Scientist: The target is a diamine N-acetyltransferase from Bacillota, possibly one domain of it: MSGGKVKVKLRSLKPEDAPLMLEWMHDPSVVEKLQTNFAGKTLDDCLAFISAAEENSEDIHLAITQDGEDIYLGTVSLKHIRDGQAEFAITVRKCTMGTGCAIEAMRAILDYGIRELKLKRIYWCVDPENRRAVRFYDKNGFRRIPAPETRDYTPEQRLAYLWYEWTEEDTVPA

The starting binder is a nanobody: DVQLQESGGGLVQAGGSLRLSCAASGSIEIIPYRGWWRQAPGKEREFVARILGDLPPPLADSVKGRFTISIDSAENTLALQMNRLKPEDTAVYYCFALAGNRYWGQGTQVTVSS

Numbering runs sequentially along each chain, with no antibody scheme. Where does the nanobody sit?

Colleague: It covers the target's acidic stretch from Glu54 to Asp59, the loop from Ile81 to Gly84, and hydrophobic residues including Ile60, Leu62 and Leu117. All three CDRs and some framework take part. Every structure and outcome here is predicted, and no binding has been measured.

Scientist: What does R102N do in CDR3?

Colleague: It is computed to be unfavorable. The binder's Arg102 lies against target Ser57 and Glu58 and hydrogen-bonds to the Ile81 backbone. With the shorter, neutral Asn, the complex cannot be modelled reliably, so the start remains the baseline.

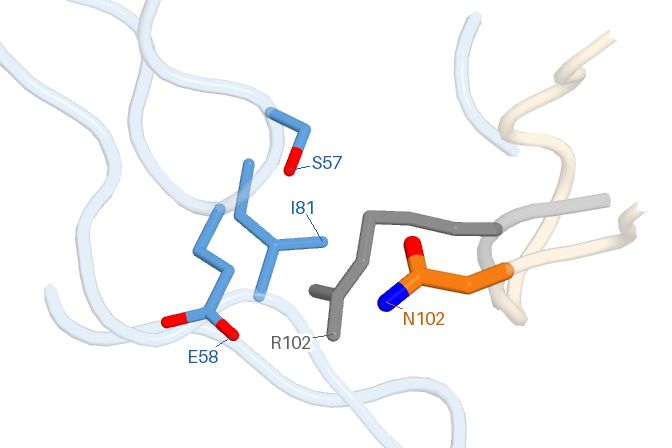
R102N beside target Ser57, Glu58 and Ile81, with the old side chain gray, the new one orange and target residues blue. In every panel, a dashed line is a polar contact in that particular model; the text follows the consensus of the predictions, so the two can differ.

Scientist: And P58I, in CDR2?

Colleague: That is computed to be favorable and becomes the baseline. The binder's Pro58 only grazes target Ser12 and Glu54, whereas Ile rests against Glu54, perhaps helped by a freer backbone. Binder Leu52 also gains target Ile60 and Tyr112, and binder Tyr33 bonds to the Asn56 backbone. In exchange, Tyr33 leaves target Leu117 and binder Phe47 leaves Glu54.

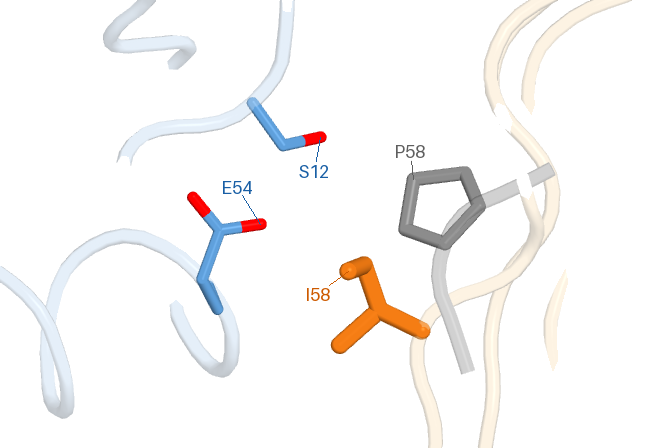
P58I with target Ser12 and Glu54.

Scientist: How about G53F/L98W?

Colleague: The pair is computed to be strongly unfavorable. In the baseline, Gly53 of CDR2 skims target Tyr112, and Leu98 of CDR3 nestles against target Ile81 and Leu117. The mutant has no dependable placement. Two large rings may crowd the interface, but neither can be blamed individually.

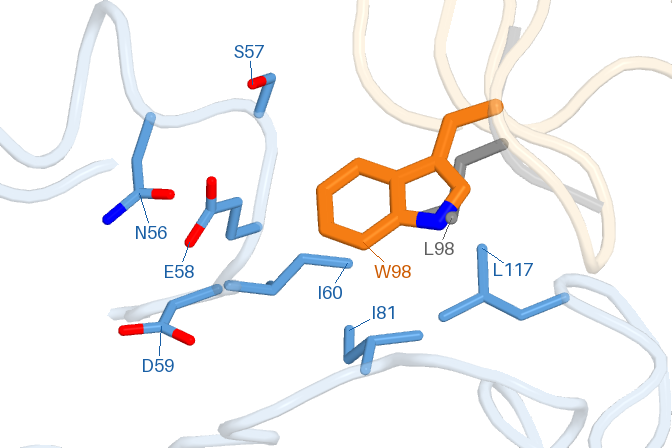
L98W among target Asn56 to Ile60, Ile81 and Leu117.

Scientist: What happens with L98M/G100S?

Colleague: This mutant is computed to be favorable, and both edits carry forward. The binder's Met98 keeps target Ile81 and trades Leu117 for Ser57, Glu58 and Ile60, a reach that may suit its flexible chain. Binder Ser100 retains glycine's backbone hydrogen bonds to target Gly84 and Leu117 and adds Asp83. Binder Pro32 and Ala99 now meet Leu117. The credit belongs to the pair.

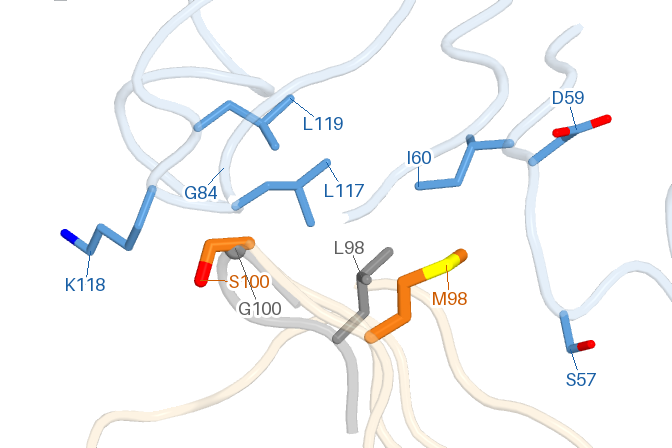
L98M/G100S with target Ser57, Ile60, Gly84, Leu117 and Lys118.

Scientist: And R50P/L52Y in CDR2?

Colleague: The computed effect is very unfavorable. The baseline's Arg50 hydrogen-bonds to target Ser12, and its Leu52 sits against target Ile60 and Tyr112. Proline cannot donate that bond and may distort the strand, while tyrosine brings a hydroxyl to a hydrophobic patch. Either might explain why the binding position becomes uncertain.

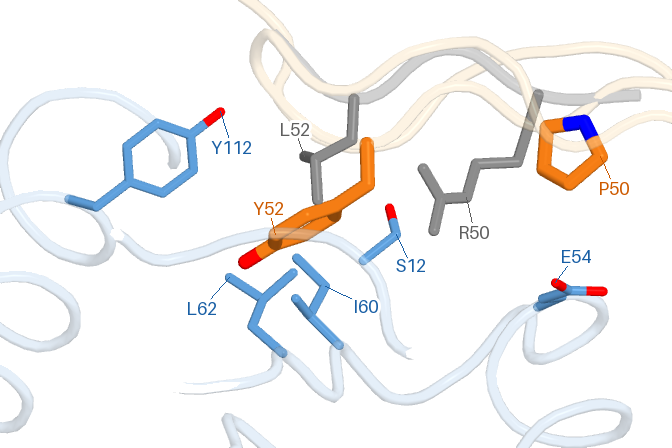
R50P/L52Y laid onto the baseline's pose, near target Ser12, Glu54, Ile60, Leu62 and Tyr112.

Scientist: What about Y33T in CDR1?

Colleague: It is computed to be strongly unfavorable. The binder's Tyr33 leans on target Ile60 and reaches the Asn56 backbone with a hydrogen bond. The model cannot settle on a complex with Thr, which is probably too short to span that gap.

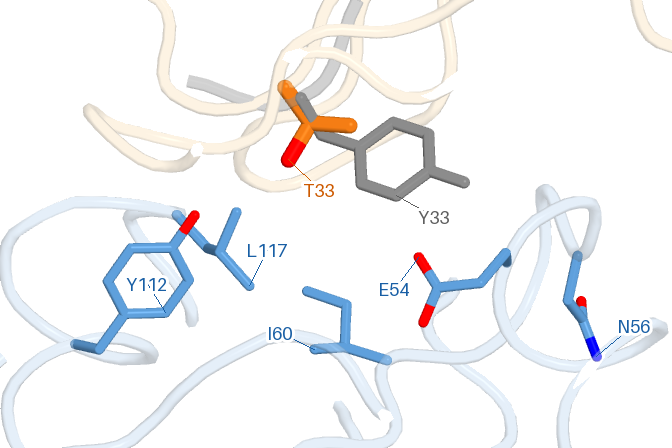
Y33T with target Asn56, Ile60, Tyr112 and Leu117.

Scientist: How does E29T/I58N fare?

Colleague: Together they are computed to be highly unfavorable. Binder Glu29 in CDR1 only brushes target Lys118, while binder Ile58 rests on target Ser12 and Glu54. No trustworthy arrangement emerges for the mutant. Losing nonpolar contact at 58 could matter, as could losing a negative charge near the lysine.

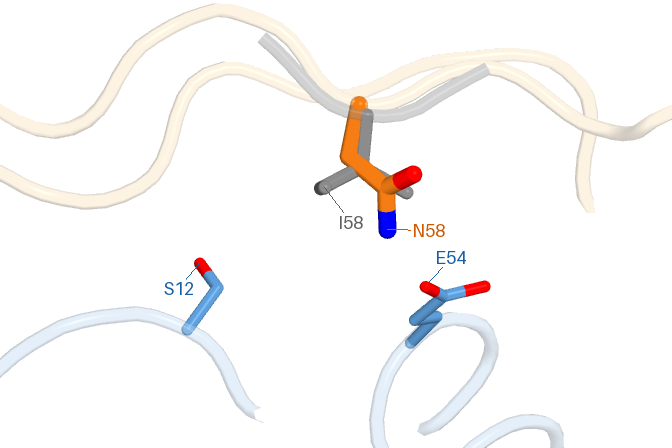
I58N laid onto the baseline's pose, beside target Ser12 and Glu54.

Scientist: And L52F alone?

Colleague: It is computed to be about neutral, so the baseline keeps Leu52. Phe preserves the contacts with target Ile60 and Tyr112 and adds Leu62. The patch seems to have room for a ring without rewarding it.

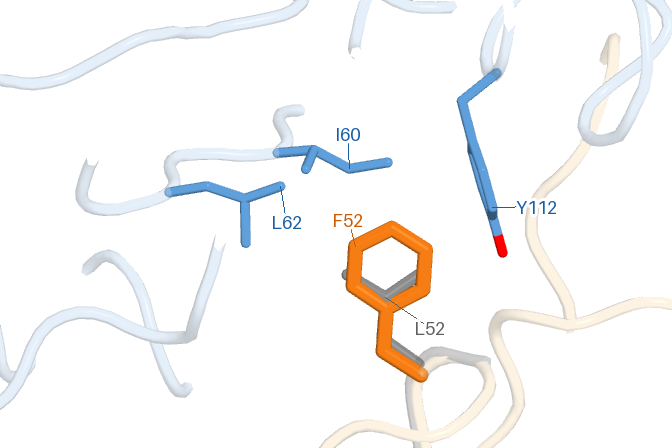
L52F with target Ile60, Leu62 and Tyr112.

Scientist: What does N101S do in CDR3?

Colleague: That edit is computed to be very unfavorable. The binder's Asn101 hydrogen-bonds to the backbone of target Asp83, which Ser scarcely contacts here. The longer amide probably makes that bond more readily.

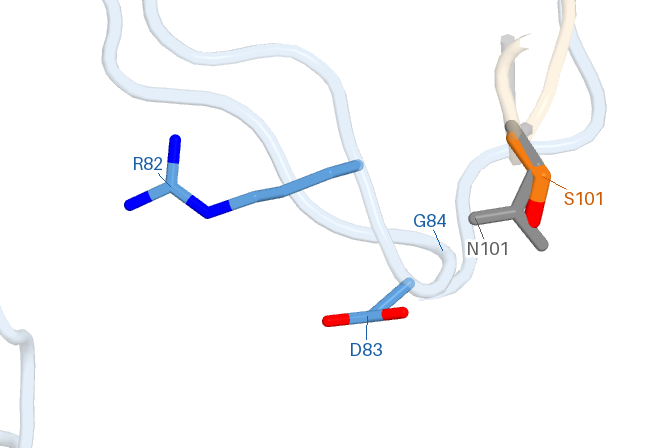
N101S with target Arg82, Asp83 and Gly84.

Scientist: What about R102N on the present baseline?

Colleague: Here it is computed to be strongly unfavorable. Binder Arg102 lies along target Glu58 and bonds to the Ile81 backbone, though it is also near the positive Arg82. Asn would relieve that repulsion, yet the predicted complex becomes unreliable. In this setting, arginine's contacts seem to outweigh the cost.

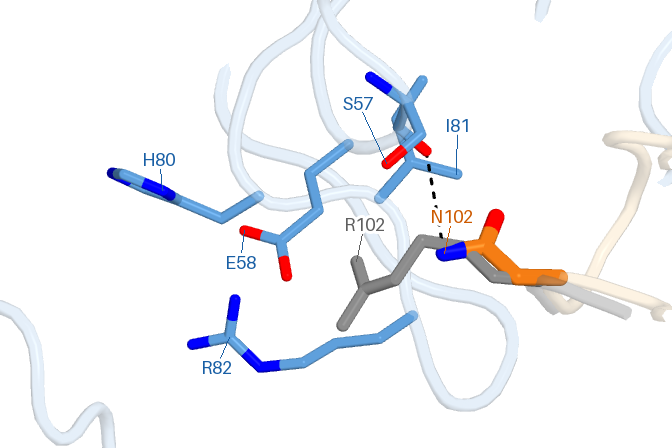
R102N with target Ser57, Glu58, Ile81 and Arg82.

Scientist: And P32D in CDR1?

Colleague: The computed result is sharply unfavorable. The binder's Pro32 fits against target Tyr112, Glu116 and Leu117. Asp retains only the Tyr112 packing and puts a negative charge near Glu116, so repulsion and lost nonpolar contact are both plausible causes.

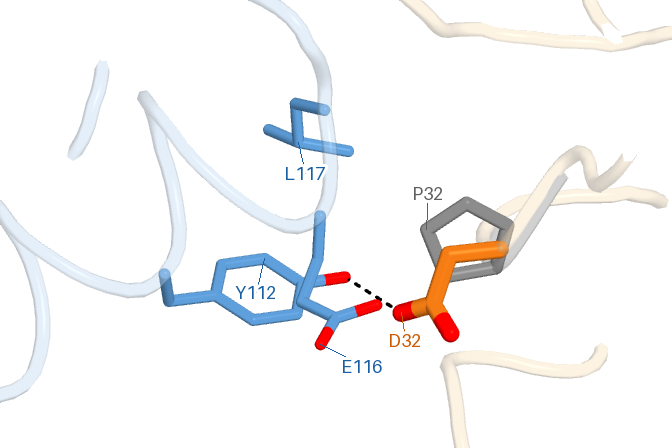
P32D with target Tyr112, Glu116 and Leu117.

Scientist: How about I30P, in the same loop?

Colleague: It is computed to be favorable and joins the baseline. Neither Ile nor Pro at binder position 30 touches the target consistently, so contacts don't explain the gain. Proline might steady the loop's shape.

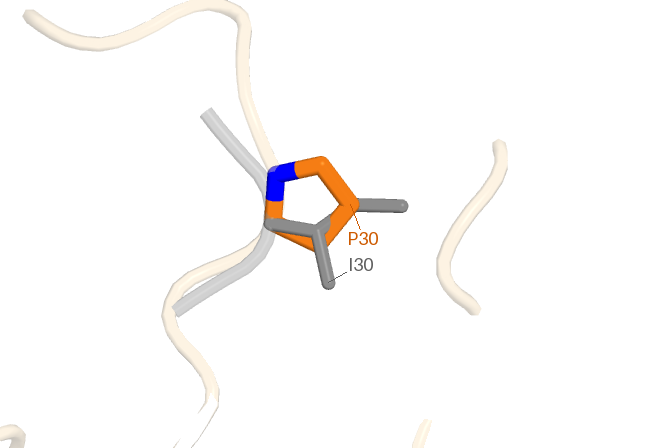
I30P, with no target residue close enough to be drawn.

Scientist: What comes of L52G/A99V/N101S?

Colleague: The combination is computed to be very unfavorable. Binder Gly52 gives up leucine's packing against target Ile60 and Tyr112 for a backbone hydrogen bond to Tyr112. Binder Val99 meets target Lys118, where Ala met Leu117, and binder Asp54 approaches the like-charged target Glu116. Ser101 does keep the bond to the target's Asp83 backbone this time, so the penalty cannot be assigned to losing it. Stripping the hydrophobic patch may contribute.

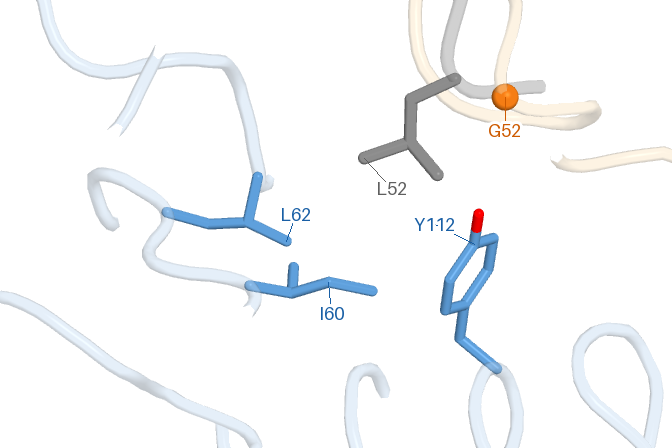
L52G with target Ile60, Leu62 and Tyr112.

Scientist: And Y33K/A99R/R102N?

Colleague: This mutant is computed to be favorable and becomes the baseline. Binder Lys33 replaces tyrosine's contacts with hydrogen bonds to the backbone of target Ser57 and Asp59, a sensible place for a long cation. Binder Arg99 extends beyond target Leu117 to Lys118. Binder Asn102 swaps arginine's salt bridge to target Glu58 for a hydrogen bond, keeps the Ile81 backbone bond and avoids repelling Arg82. The framework's Trp37 and Phe47 gain hydrogen bonds to target Glu55, although binder Met98 loses Ser57 and Ile60.

R102N alone was unfavorable on earlier baselines, so its effect seems to depend on its surroundings. No single edit can take the credit.

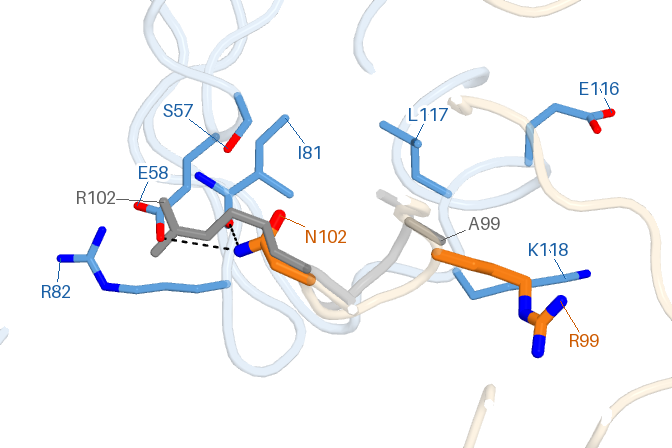
A99R/R102N with target Glu58, Ile81, Arg82, Leu117 and Lys118.

Scientist: What about K33R/M98L/N102K?

Colleague: The computed outcome is strongly unfavorable. Binder Arg33 bonds to the backbone of target Asn56 instead of Ser57, keeps Asp59 and touches Ile60. Binder Leu98 holds target Ile81 and gains Ile60 but loses Glu58 and Leu117. Binder Lys102 forms a salt bridge with target Glu58 but drops the Ile81 backbone bond. The framework's Trp37 also loses its bond to target Glu55. The new salt bridge apparently cannot offset these losses.

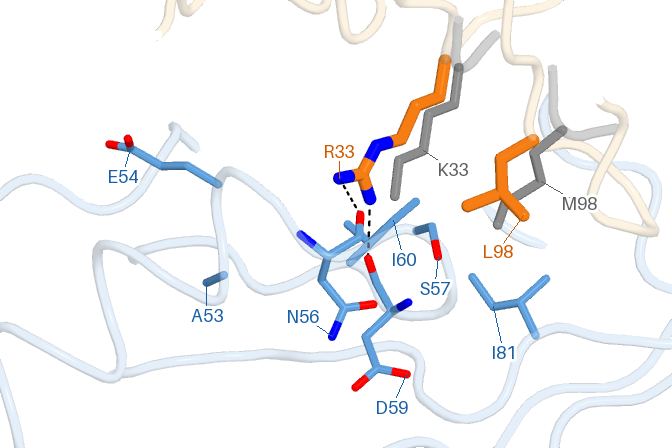
K33R/M98L with target Asn56, Ser57, Asp59, Ile60 and Ile81.

Scientist: Which design is best overall?

Colleague: The one carrying I30P/Y33K/P58I/L98M/A99R/G100S/R102N. It is computed to be far more favorable than the start, with a confidently modelled interface.

Its sequence is: DVQLQESGGGLVQAGGSLRLSCAASGSIEPIPKRGWWRQAPGKEREFVARILGDLPPILADSVKGRFTISIDSAENTLALQMNRLKPEDTAVYYCFAMRSNNYWGQGTQVTVSS

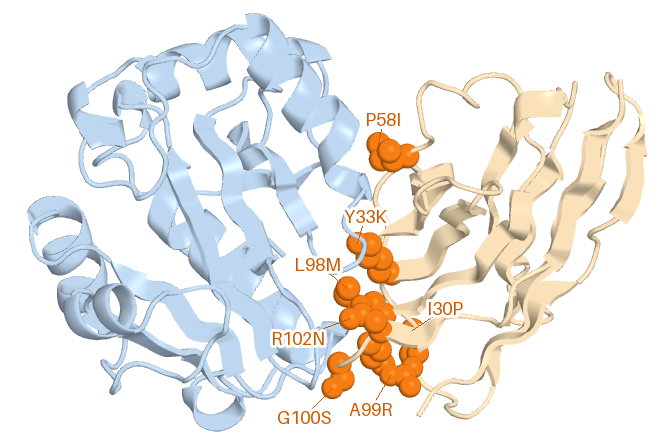
The final complex, with the target pale blue, the binder pale orange and side chains that differ from the start as orange spheres.

Scientist: So what does this target want from a binder?

Colleague: The predictions favor hydrogen bonds to its backbone, supported by nonpolar packing. In CDR3, binder Ser100 and Asn101 hold the target's Asp83 loop, flexible Met98 lies between Glu58, Ile81 and Leu117, and Arg99 covers Leu117 and Lys118. Binder position 102 does best when it reaches both Glu58 and the Ile81 backbone, using Arg or, alongside Lys33 and Arg99, Asn.

Elsewhere on the binder, they favor proline at 30 and 32, a long hydrogen-bond donor at 33, Leu or Phe at 52, and Ile at 58. The best design also pairs binder Glu29 with target Lys118 and binder Arg50 with target Glu54, while framework Trp37 and Phe47 hold target Glu55.

They argue against an acid facing target Glu116 and against shortening binder positions 33 or 101. Bulky rings at 53 and 98, proline at 50, glycine at 52 and Asn at 58 are also suspect, though each appears only alongside other edits.